Client: The target is a transcriptional regulator from Sphingobacteriaceae, possibly a single domain of it.

Target sequence: MQPAVKKSPLLFVTWQHLHILTQQCETTCRLELSRYCSKYGVERLHIYQLCEEYHLTREQLYFHLNM

Starting minibinder sequence: MRRLIRLAENLLDTIRRPPSPGRATIYGLQADRIERALRAEAGELSPRLVRRVRRQIRRLKRAIRRIPREGPRAVREAEREAEELVRILRNA

The two are predicted to dock like this:
Amino acid sequence: MQPAVKKSPLLFVTWQHLHILTQQCETTCRLELSRYCSKYGVERLHIYQLCEEYHLTREQLYFHLNM
Amino acid sequence: MRRLIRLAENLLDTIRRPPSPGRATIYGLQADRIERALRAEAGELSPRLVRRVRRQIRRLKRAIRRIPREGPRAVREAEREAEELVRILRNA
């Protein structure tokens, strides 16, 4: 049974998400996003990888991203 | 109790990693996670321990909040407060 998934509005992390979470400028956020993608070996960073990176739950991230 | 210890150790590990932009925000979110776990487990712990841990979490969060203004000095303080939190939990 799917957990009432209404297509979680966020699957992939953008620099704007990192800006909201960390309050860093666009250039910094883009660099950090690129670094995470390289670390996890992916072209686009999935929200669960950010959860792993930050030791946070998906719910915490969604809450702080207003999702 | 093992969860509280693990969460505190994760925060301490995060603080000890090389500096990254926005670190204070991430530390704050992890501290919030520890606080919520404490509330969830409070009924299974002695009231004295809960008060002591809650006080230490407050000290830690205060240090974290100072990082944007005070920089490395506040980071070192946050590290010390996280170390103390881990010690309290491990010795409980």

Consultant: Every structure and every change in binding discussed here is a prediction, not a measurement.

Client: Which way do P21Y, in a binder loop, and L29S, in helix 2, together shift affinity for the target?

Consultant: Downward; affinity is predicted to drop. A rigid proline becomes a large aromatic residue, and a hydrophobic leucine becomes small and polar. Neither the starting design nor this mutant can be placed reliably on the target, so contacts cannot explain the drop. The starting design remains the parent sequence.

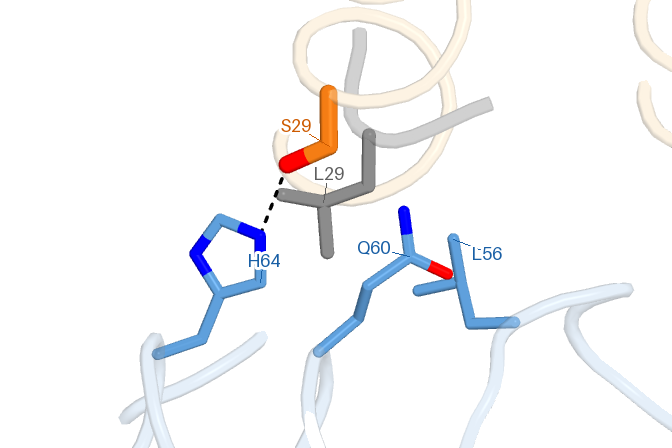
L29S with target Leu56, Gln60 and His64, showing the old side chain in gray, the new one in orange and target residues in blue. The close-ups each come from a single predicted structure, whose polar contacts are dashed; the text goes by what most predictions agree on, which may be fewer bonds.

Client: Does T14V, in helix 1, reduce how well the binder holds onto the target?

Consultant: Yes, the predicted hold is weaker. Valine keeps threonine's branched shape but has a methyl in place of the hydroxyl. With no dependable binding geometry before or after, the cause is unclear. Thr14 stays.

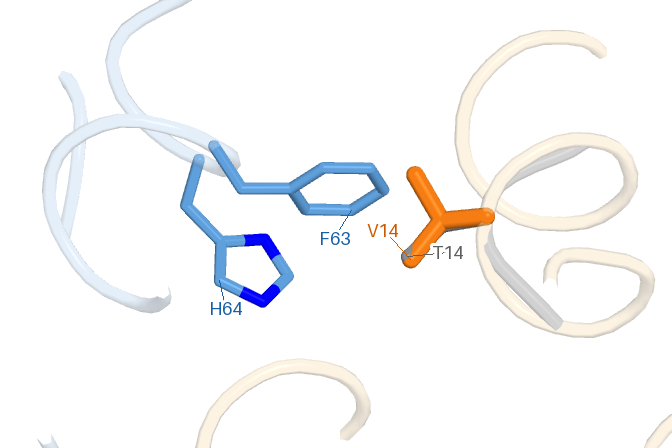
T14V with target Phe63 and His64, the old binder overlaid on the mutant's pose.

Client: Is N10R in helix 1, with S20Q in the loop, a gain-of-affinity pair?

Consultant: No, it reduces predicted affinity. Both swaps lengthen a polar side chain, and one adds positive charge, but the binder still has no well-defined place on the target and no contacts to interpret. Neither swap is kept.

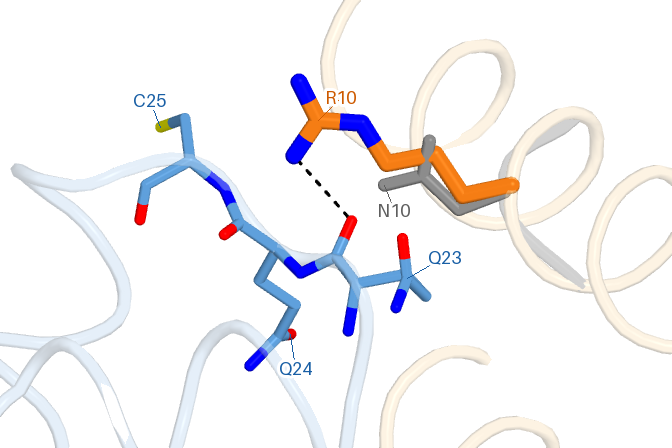
N10R with target Gln23, Gln24 and Cys25, the old binder overlaid on the mutant's pose.

Client: Do R17S in the loop and I26V in helix 2 improve complementarity at the interface?

Consultant: No, modelled binding worsens. This mutant gives up a positive charge and trims a hydrophobic side chain. Its placement is as uncertain as before, so the loss has no structural explanation, and the parent sequence is unchanged.

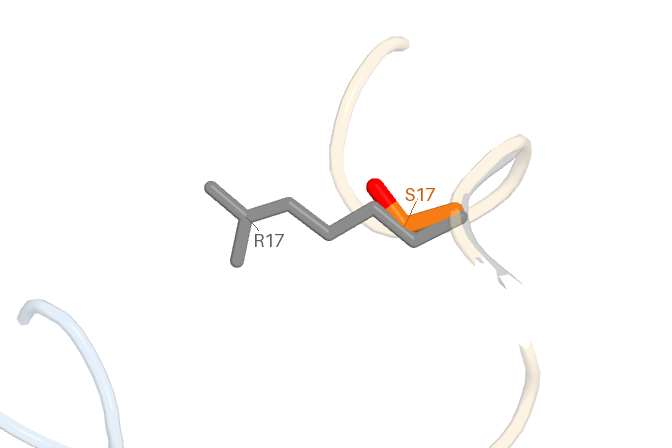
R17S, the old binder overlaid on the mutant's pose, with no target residue near enough to draw.

Client: In which direction does the loop swap S20I move affinity?

Consultant: Upward; affinity is expected to rise. The binder now takes a credible position on the target, with its Ile20 just grazing target Gln24. So faint a contact hardly accounts for the gain. Isoleucine is more hydrophobic and more conformationally restricted than serine, so it may favor a loop shape that suits docking. This mutant becomes the parent sequence.

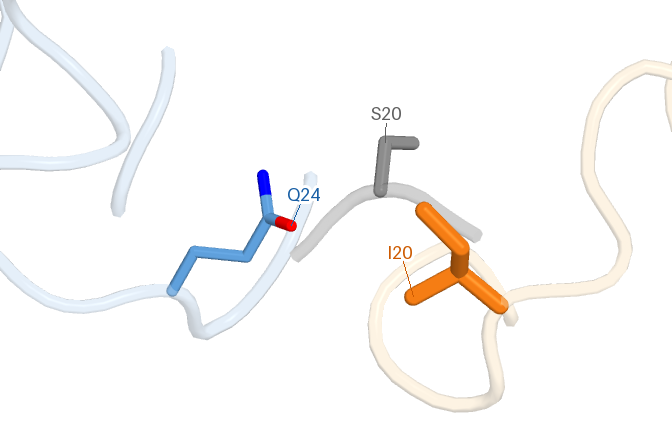
S20I with target Gln24, the old binder overlaid on the mutant's pose.

Client: Do P18H in the loop and R33Y in helix 2 loosen the binder's hold?

Consultant: Yes, the predicted hold is far weaker. In the parent sequence, Pro18 makes no lasting target contact, while Arg33 hydrogen-bonds to the backbone of target His55 and rests against target Thr57. The mutant has no reliable placement. Losing those contacts or the proline's rigidity could contribute, but the effects cannot be separated here. The pair is dropped.

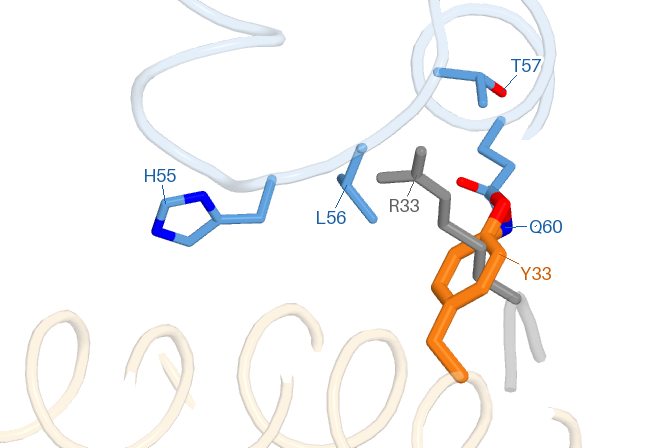
R33Y with target His55, Leu56, Thr57 and Gln60.

Client: Do T25V and Q30L, both in helix 2, bring a gain in affinity?

Consultant: No, computed affinity falls sharply. Binder Thr25 lies against target Leu21 and His64, and binder Gln30 hydrogen-bonds to the backbone of target Tyr54. After the swaps, the docking becomes uncertain. Leucine's side chain cannot make that hydrogen bond, which is a plausible cause, though neither swap is isolated. The parent sequence stands.

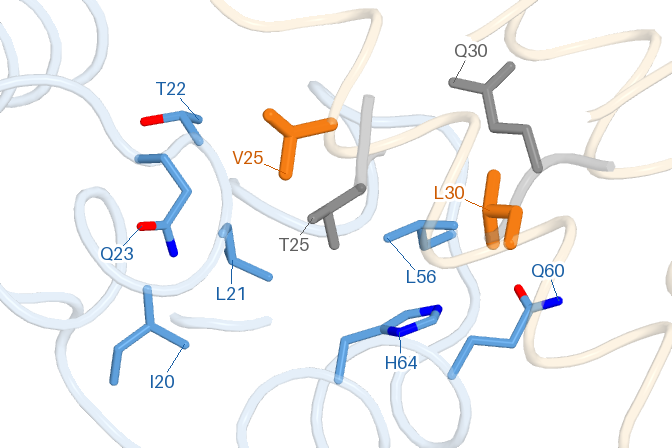
T25V and Q30L with target residues including Leu21, Thr22, Leu56 and His64.

Client: Do I26F and L29F, on neighboring turns of helix 2, make the surfaces more complementary?

Consultant: No, predicted binding is much worse. Binder Ile26 sits against target Tyr54. Binder Leu29 meets target Leu56 and His64, and its backbone hydrogen-bonds to target Gln60. The mutant has no convincing binding mode, perhaps because the rigid rings are too large for spaces that suit aliphatic side chains. Both swaps are discarded.

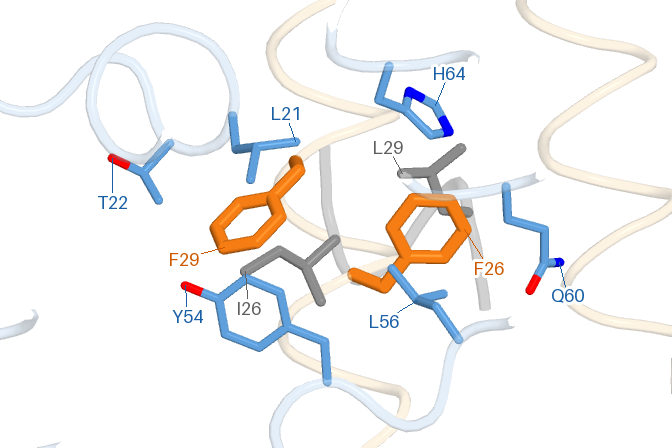
I26F and L29F with target residues including Tyr54, Leu56, Gln60 and His64.

Client: Predict how Q30E and R33Q, both in helix 2, shift affinity.

Consultant: Steeply downward, by prediction. Binder Gln30 and Arg33 hydrogen-bond to the target backbone at Tyr54 and His55, respectively, whereas the mutant cannot be placed with confidence. Charged glutamate cannot donate a hydrogen bond, and glutamine has less reach than arginine, so either swap might disrupt this arrangement. Neither goes forward.

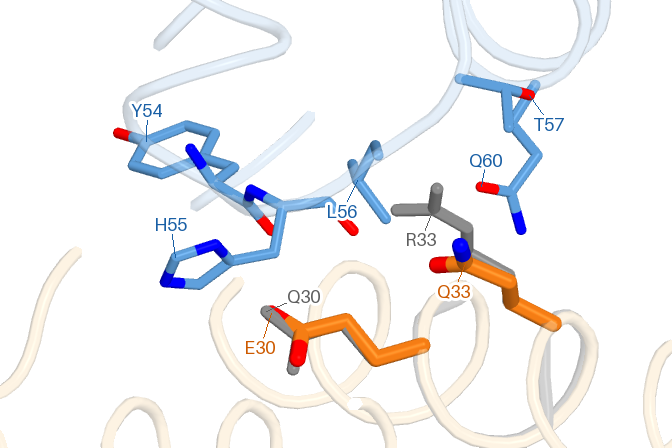
Q30E and R33Q overlaid on the parent sequence's pose, with target Tyr54, His55, Leu56, Thr57 and Gln60.

Client: Do P18H in the loop and R23H in helix 2 reduce the hold on the target?

Consultant: No, the modelled hold is about the same. Unlike Pro18, binder His18 hydrogen-bonds to target Glu53. Binder Arg23 only brushes target Leu21, Thr22 and Tyr36, while His23 hydrogen-bonds to target Glu32 and leans on Tyr54. However, binder Arg17 now lies near the similarly charged target Lys39, and binder Arg33 loses its packing against target Thr57. Gains and losses may cancel, and the parent sequence stays.

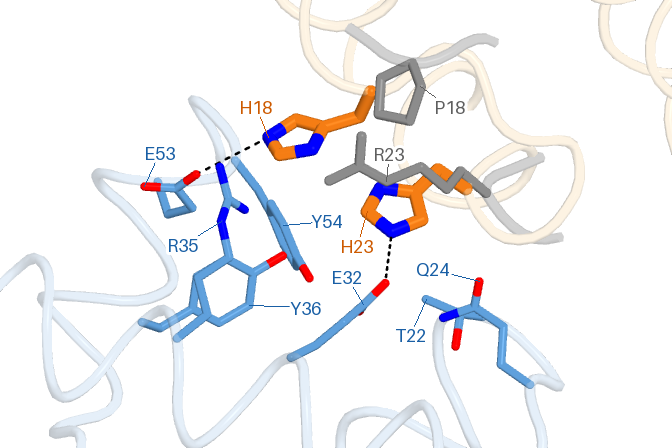
P18H and R23H with target residues including Glu32, Tyr36, Glu53 and Tyr54.

Client: Are the adjacent helix 2 swaps T25F and I26F a gain-of-affinity pair?

Consultant: No, expected affinity is greatly reduced. Binder Thr25 fits against target Leu21 and His64, and binder Ile26 against target Tyr54, but with two phenylalanines no clear docking emerges. Crowding on this face of the helix is a reasonable inference, although either ring could be responsible. The mutant is set aside.

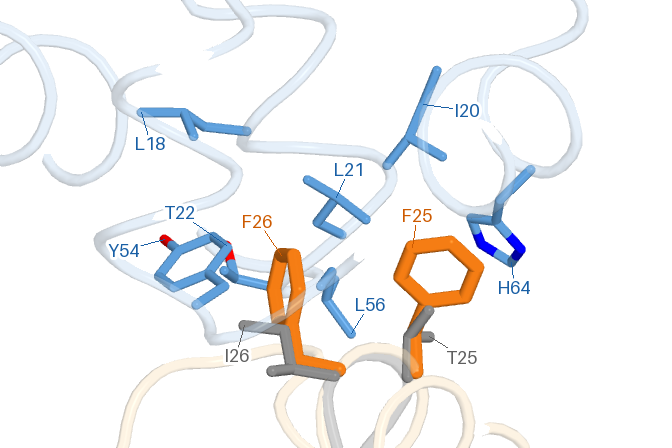
T25F and I26F overlaid on the parent sequence's pose, with target residues including Leu21, Tyr54 and His64.

Client: Does Q30E with R36Y, farther along helix 2, improve the fit?

Consultant: No, computed binding is far worse. Binder Arg36 only skims target Thr57 and Gln60, whereas binder Gln30 bonds to the backbone of target Tyr54. Every mutant that replaces Gln30, this one included, loses its defined placement. That suggests the amide matters, though a second swap is always present. Neither swap is retained.

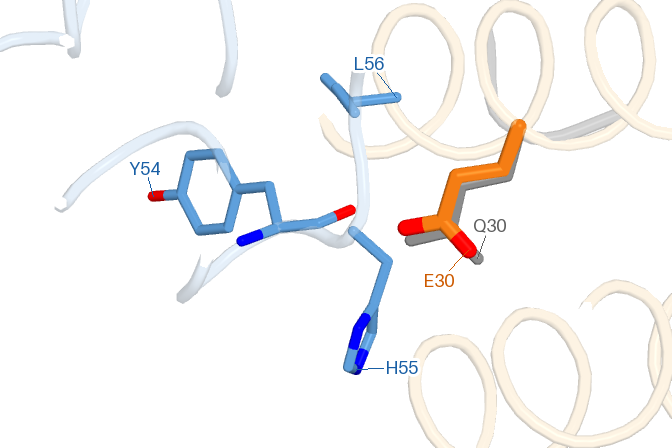
Q30E overlaid on the parent sequence's pose, with target Tyr54, His55 and Leu56.

Client: Which way does affinity go with R23M and R33M in helix 2?

Consultant: Down, according to the prediction. Binder Arg23 touches the target only lightly, but Arg33 engages target His55 and Thr57. Methionine keeps a long, flexible chain while giving up arginine's charge and hydrogen-bond donors. The mutant's position is unresolved, possibly because nothing makes up for those losses. The parent sequence is kept.

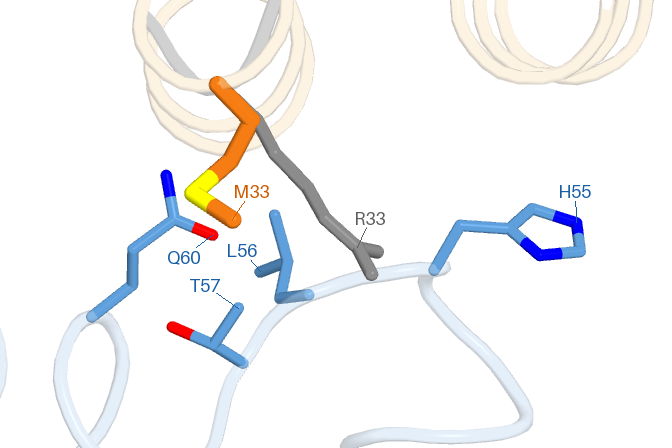
R33M overlaid on the parent sequence's pose, with target His55, Leu56, Thr57 and Gln60.

Client: Does T25M alone, in helix 2, weaken the binder's grip?

Consultant: Yes, the predicted grip is much weaker. Compact Thr25 tucks against target Leu21 and His64, and with methionine the binder has no trustworthy placement. Because this is a single swap, it points directly to position 25, where a long side chain probably lacks room. Methionine is not adopted.

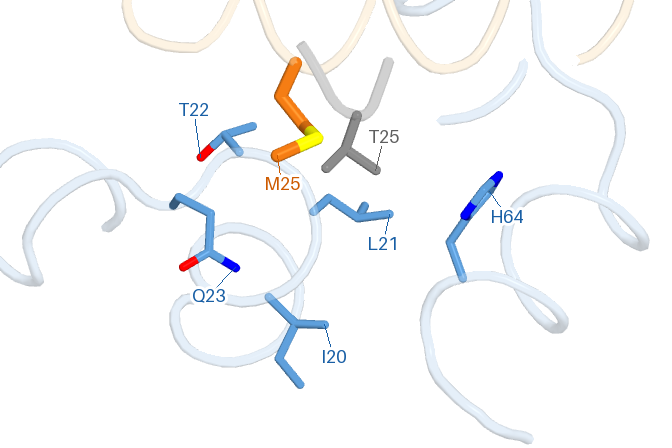
T25M with target Ile20, Leu21, Thr22, Gln23 and His64.

Client: Is R23H with R33Y, both in helix 2, a gain-of-affinity combination?

Consultant: Yes, predicted affinity improves greatly. The binder shifts on the target. Where its Arg33 meets target His55 and Thr57, Tyr33 instead lies against target Gln60 and Phe63, a surface that plausibly suits an aromatic ring. His23 gives up arginine's faint contacts and has no stable partner.

In helix 1, binder Asn10 gains hydrogen bonds to the side chain and backbone of target His55, and binder Thr14 settles against that histidine. Meanwhile, binder Thr25 leaves target His64, and binder Leu29 loses its contacts with target Leu56 and Gln60.

Neither swap helps when paired with P18H, so context appears to matter, and neither earns the credit alone. This mutant becomes the parent sequence, with S20I retained.

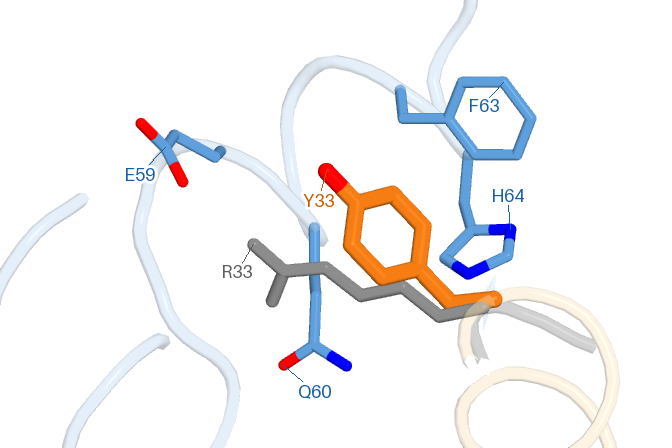
R33Y with target Glu59, Gln60, Phe63 and His64, the old binder overlaid on the mutant's pose.

Client: Do I26V and L29F, in helix 2, improve complementarity in this arrangement?

Consultant: No, modelled binding is far worse. Binder Ile26 now rests on target Thr22 and Tyr54; the shorter valine keeps Tyr54 but exchanges Thr22 for Leu21. Binder Phe29 contacts target Leu21 and His64 as leucine does, but its backbone hydrogen bond to His64 is missing. Shrinking one side chain while enlarging its neighbor may seat the helix less well. Both swaps are dropped.

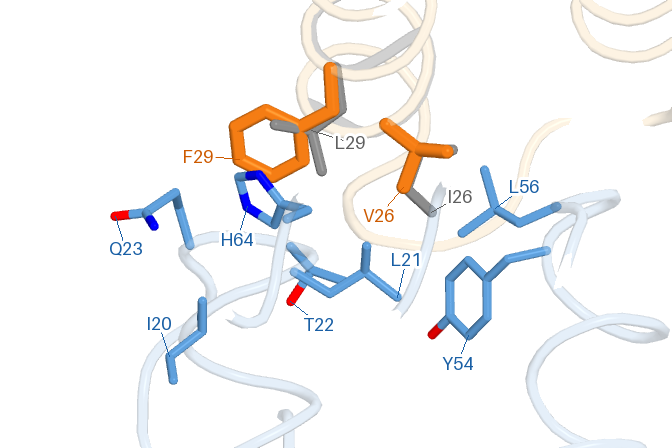
I26V and L29F with target residues including Leu21, Thr22, Tyr54 and His64.

Client: Predict the direction for L29F by itself.

Consultant: Downward; predicted affinity drops, though less than with the pair. Binder Phe29 preserves the packing against target Leu21 and His64 and the backbone hydrogen bond to His64, yet binder Ile26 loses touch with target Thr22. The ring may nudge the helix out of place. The comparison also suggests that I26V adds harm of its own alongside L29F. Leu29 stays.

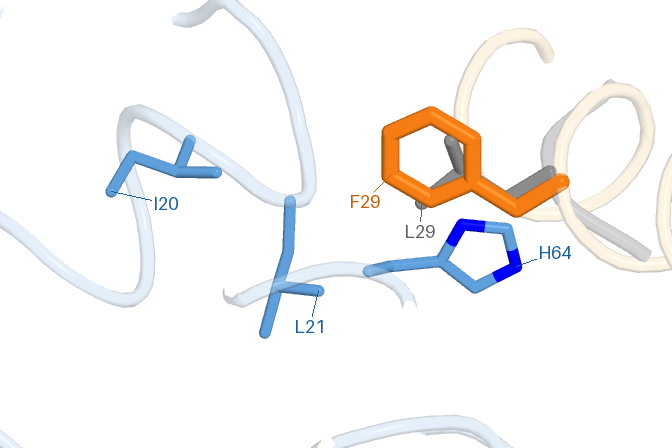
L29F with target Ile20, Leu21 and His64.

Client: Do N10R in helix 1 and T25V in helix 2 reduce the binder's hold?

Consultant: No, the predicted hold becomes firmer. Binder Arg10 keeps asparagine's hydrogen bonds to the side chain and backbone of target His55, and its longer chain adds packing against target His55 and Thr57. Binder Val25 loses threonine's hydrogen bond to the backbone of target Thr22 but still nestles against Thr22 and Gln23.

The added packing may explain the gain, though the swaps are not separated. Each also appears in an earlier, unfavorable mutant, with a different companion swap and parent sequence. Here both are carried forward.

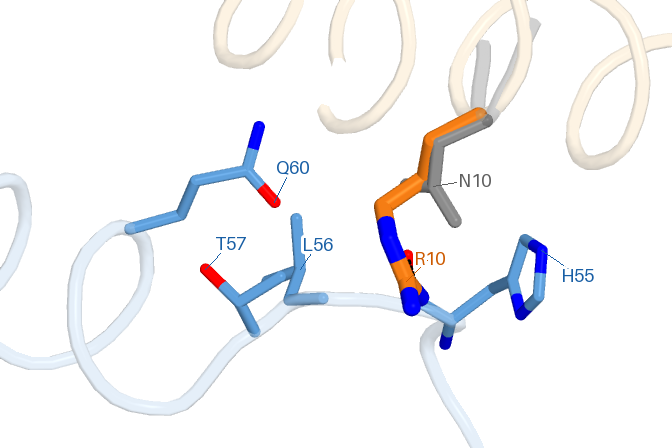
N10R with target His55, Leu56, Thr57 and Gln60.

Client: Does I26Y, in helix 2, improve complementarity with the target?

Consultant: No, computed binding worsens severely. Binder Ile26 fits against target Thr22 and Tyr54, while the tyrosine mutant has no dependable docking. This agrees with the mutants containing I26F and suggests that an aromatic ring is too bulky here. Ile26 stays.

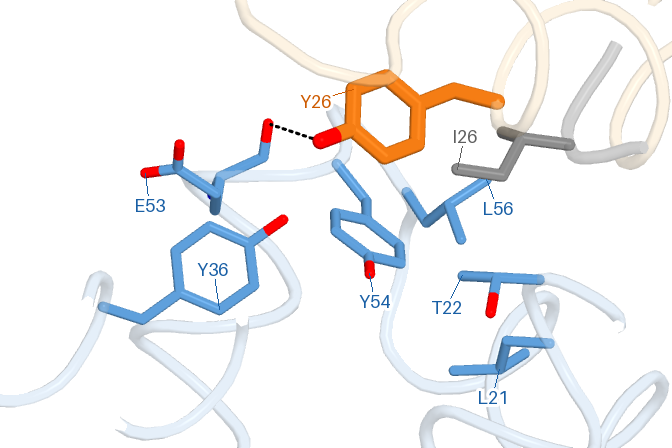
I26Y with target residues including Leu21, Thr22, Tyr36 and Tyr54.

Client: Which design is best overall?

Consultant: The one carrying N10R, S20I, R23H, T25V and R33Y. Its predicted binding is far better than the starting design's, and its interface is modelled with confidence.

Its sequence is: MRRLIRLAERLLDTIRRPPIPGHAVIYGLQADYIERALRAEAGELSPRLVRRVRRQIRRLKRAIRRIPREGPRAVREAEREAEELVRILRNA

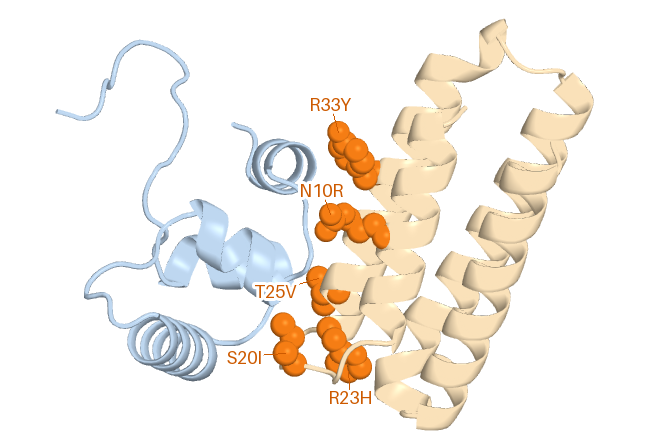
The whole final complex, with the target in pale blue, the binder in pale orange and side chains that differ from the start as orange spheres.

Client: What does this target want from a binder?

Consultant: The predictions favor modest aliphatic side chains along helix 2. Binder Val25 meets target Thr22 and Gln23, Ile26 meets target Thr22 and Tyr54, and Leu29 meets target Leu21 and His64, with a backbone hydrogen bond to His64. Position 30 appears to need a hydrogen-bond donor, as Gln30 bonds to the backbone of target His55 while resting on Leu56. An aromatic ring has room farther along, where binder Tyr33 lies against target Gln60 and Phe63, and binder Arg36 also leans on Phe63.

Around target His55, they favor polar side chains that can also pack. Binder Arg10, Thr14 and Arg17 all lie against it, and both arginines hydrogen-bond to it. Arg17 also bonds to the backbone of target Glu52, and binder Arg3 forms a salt bridge with target Glu59. The loop supplies nonpolar contacts, with binder Ile20 against target Tyr54 and binder Pro21 against target Gln24, Thr28 and Glu32.

The predictions argue against long or aromatic side chains at binder position 25, and against aromatics at 26 and 29. On evidence from paired swaps only, they also discourage shortening Ile26 or replacing Gln30. New hydrogen bonds do not ensure better predicted binding, so judge each swap together with its companions and the way the binder sits.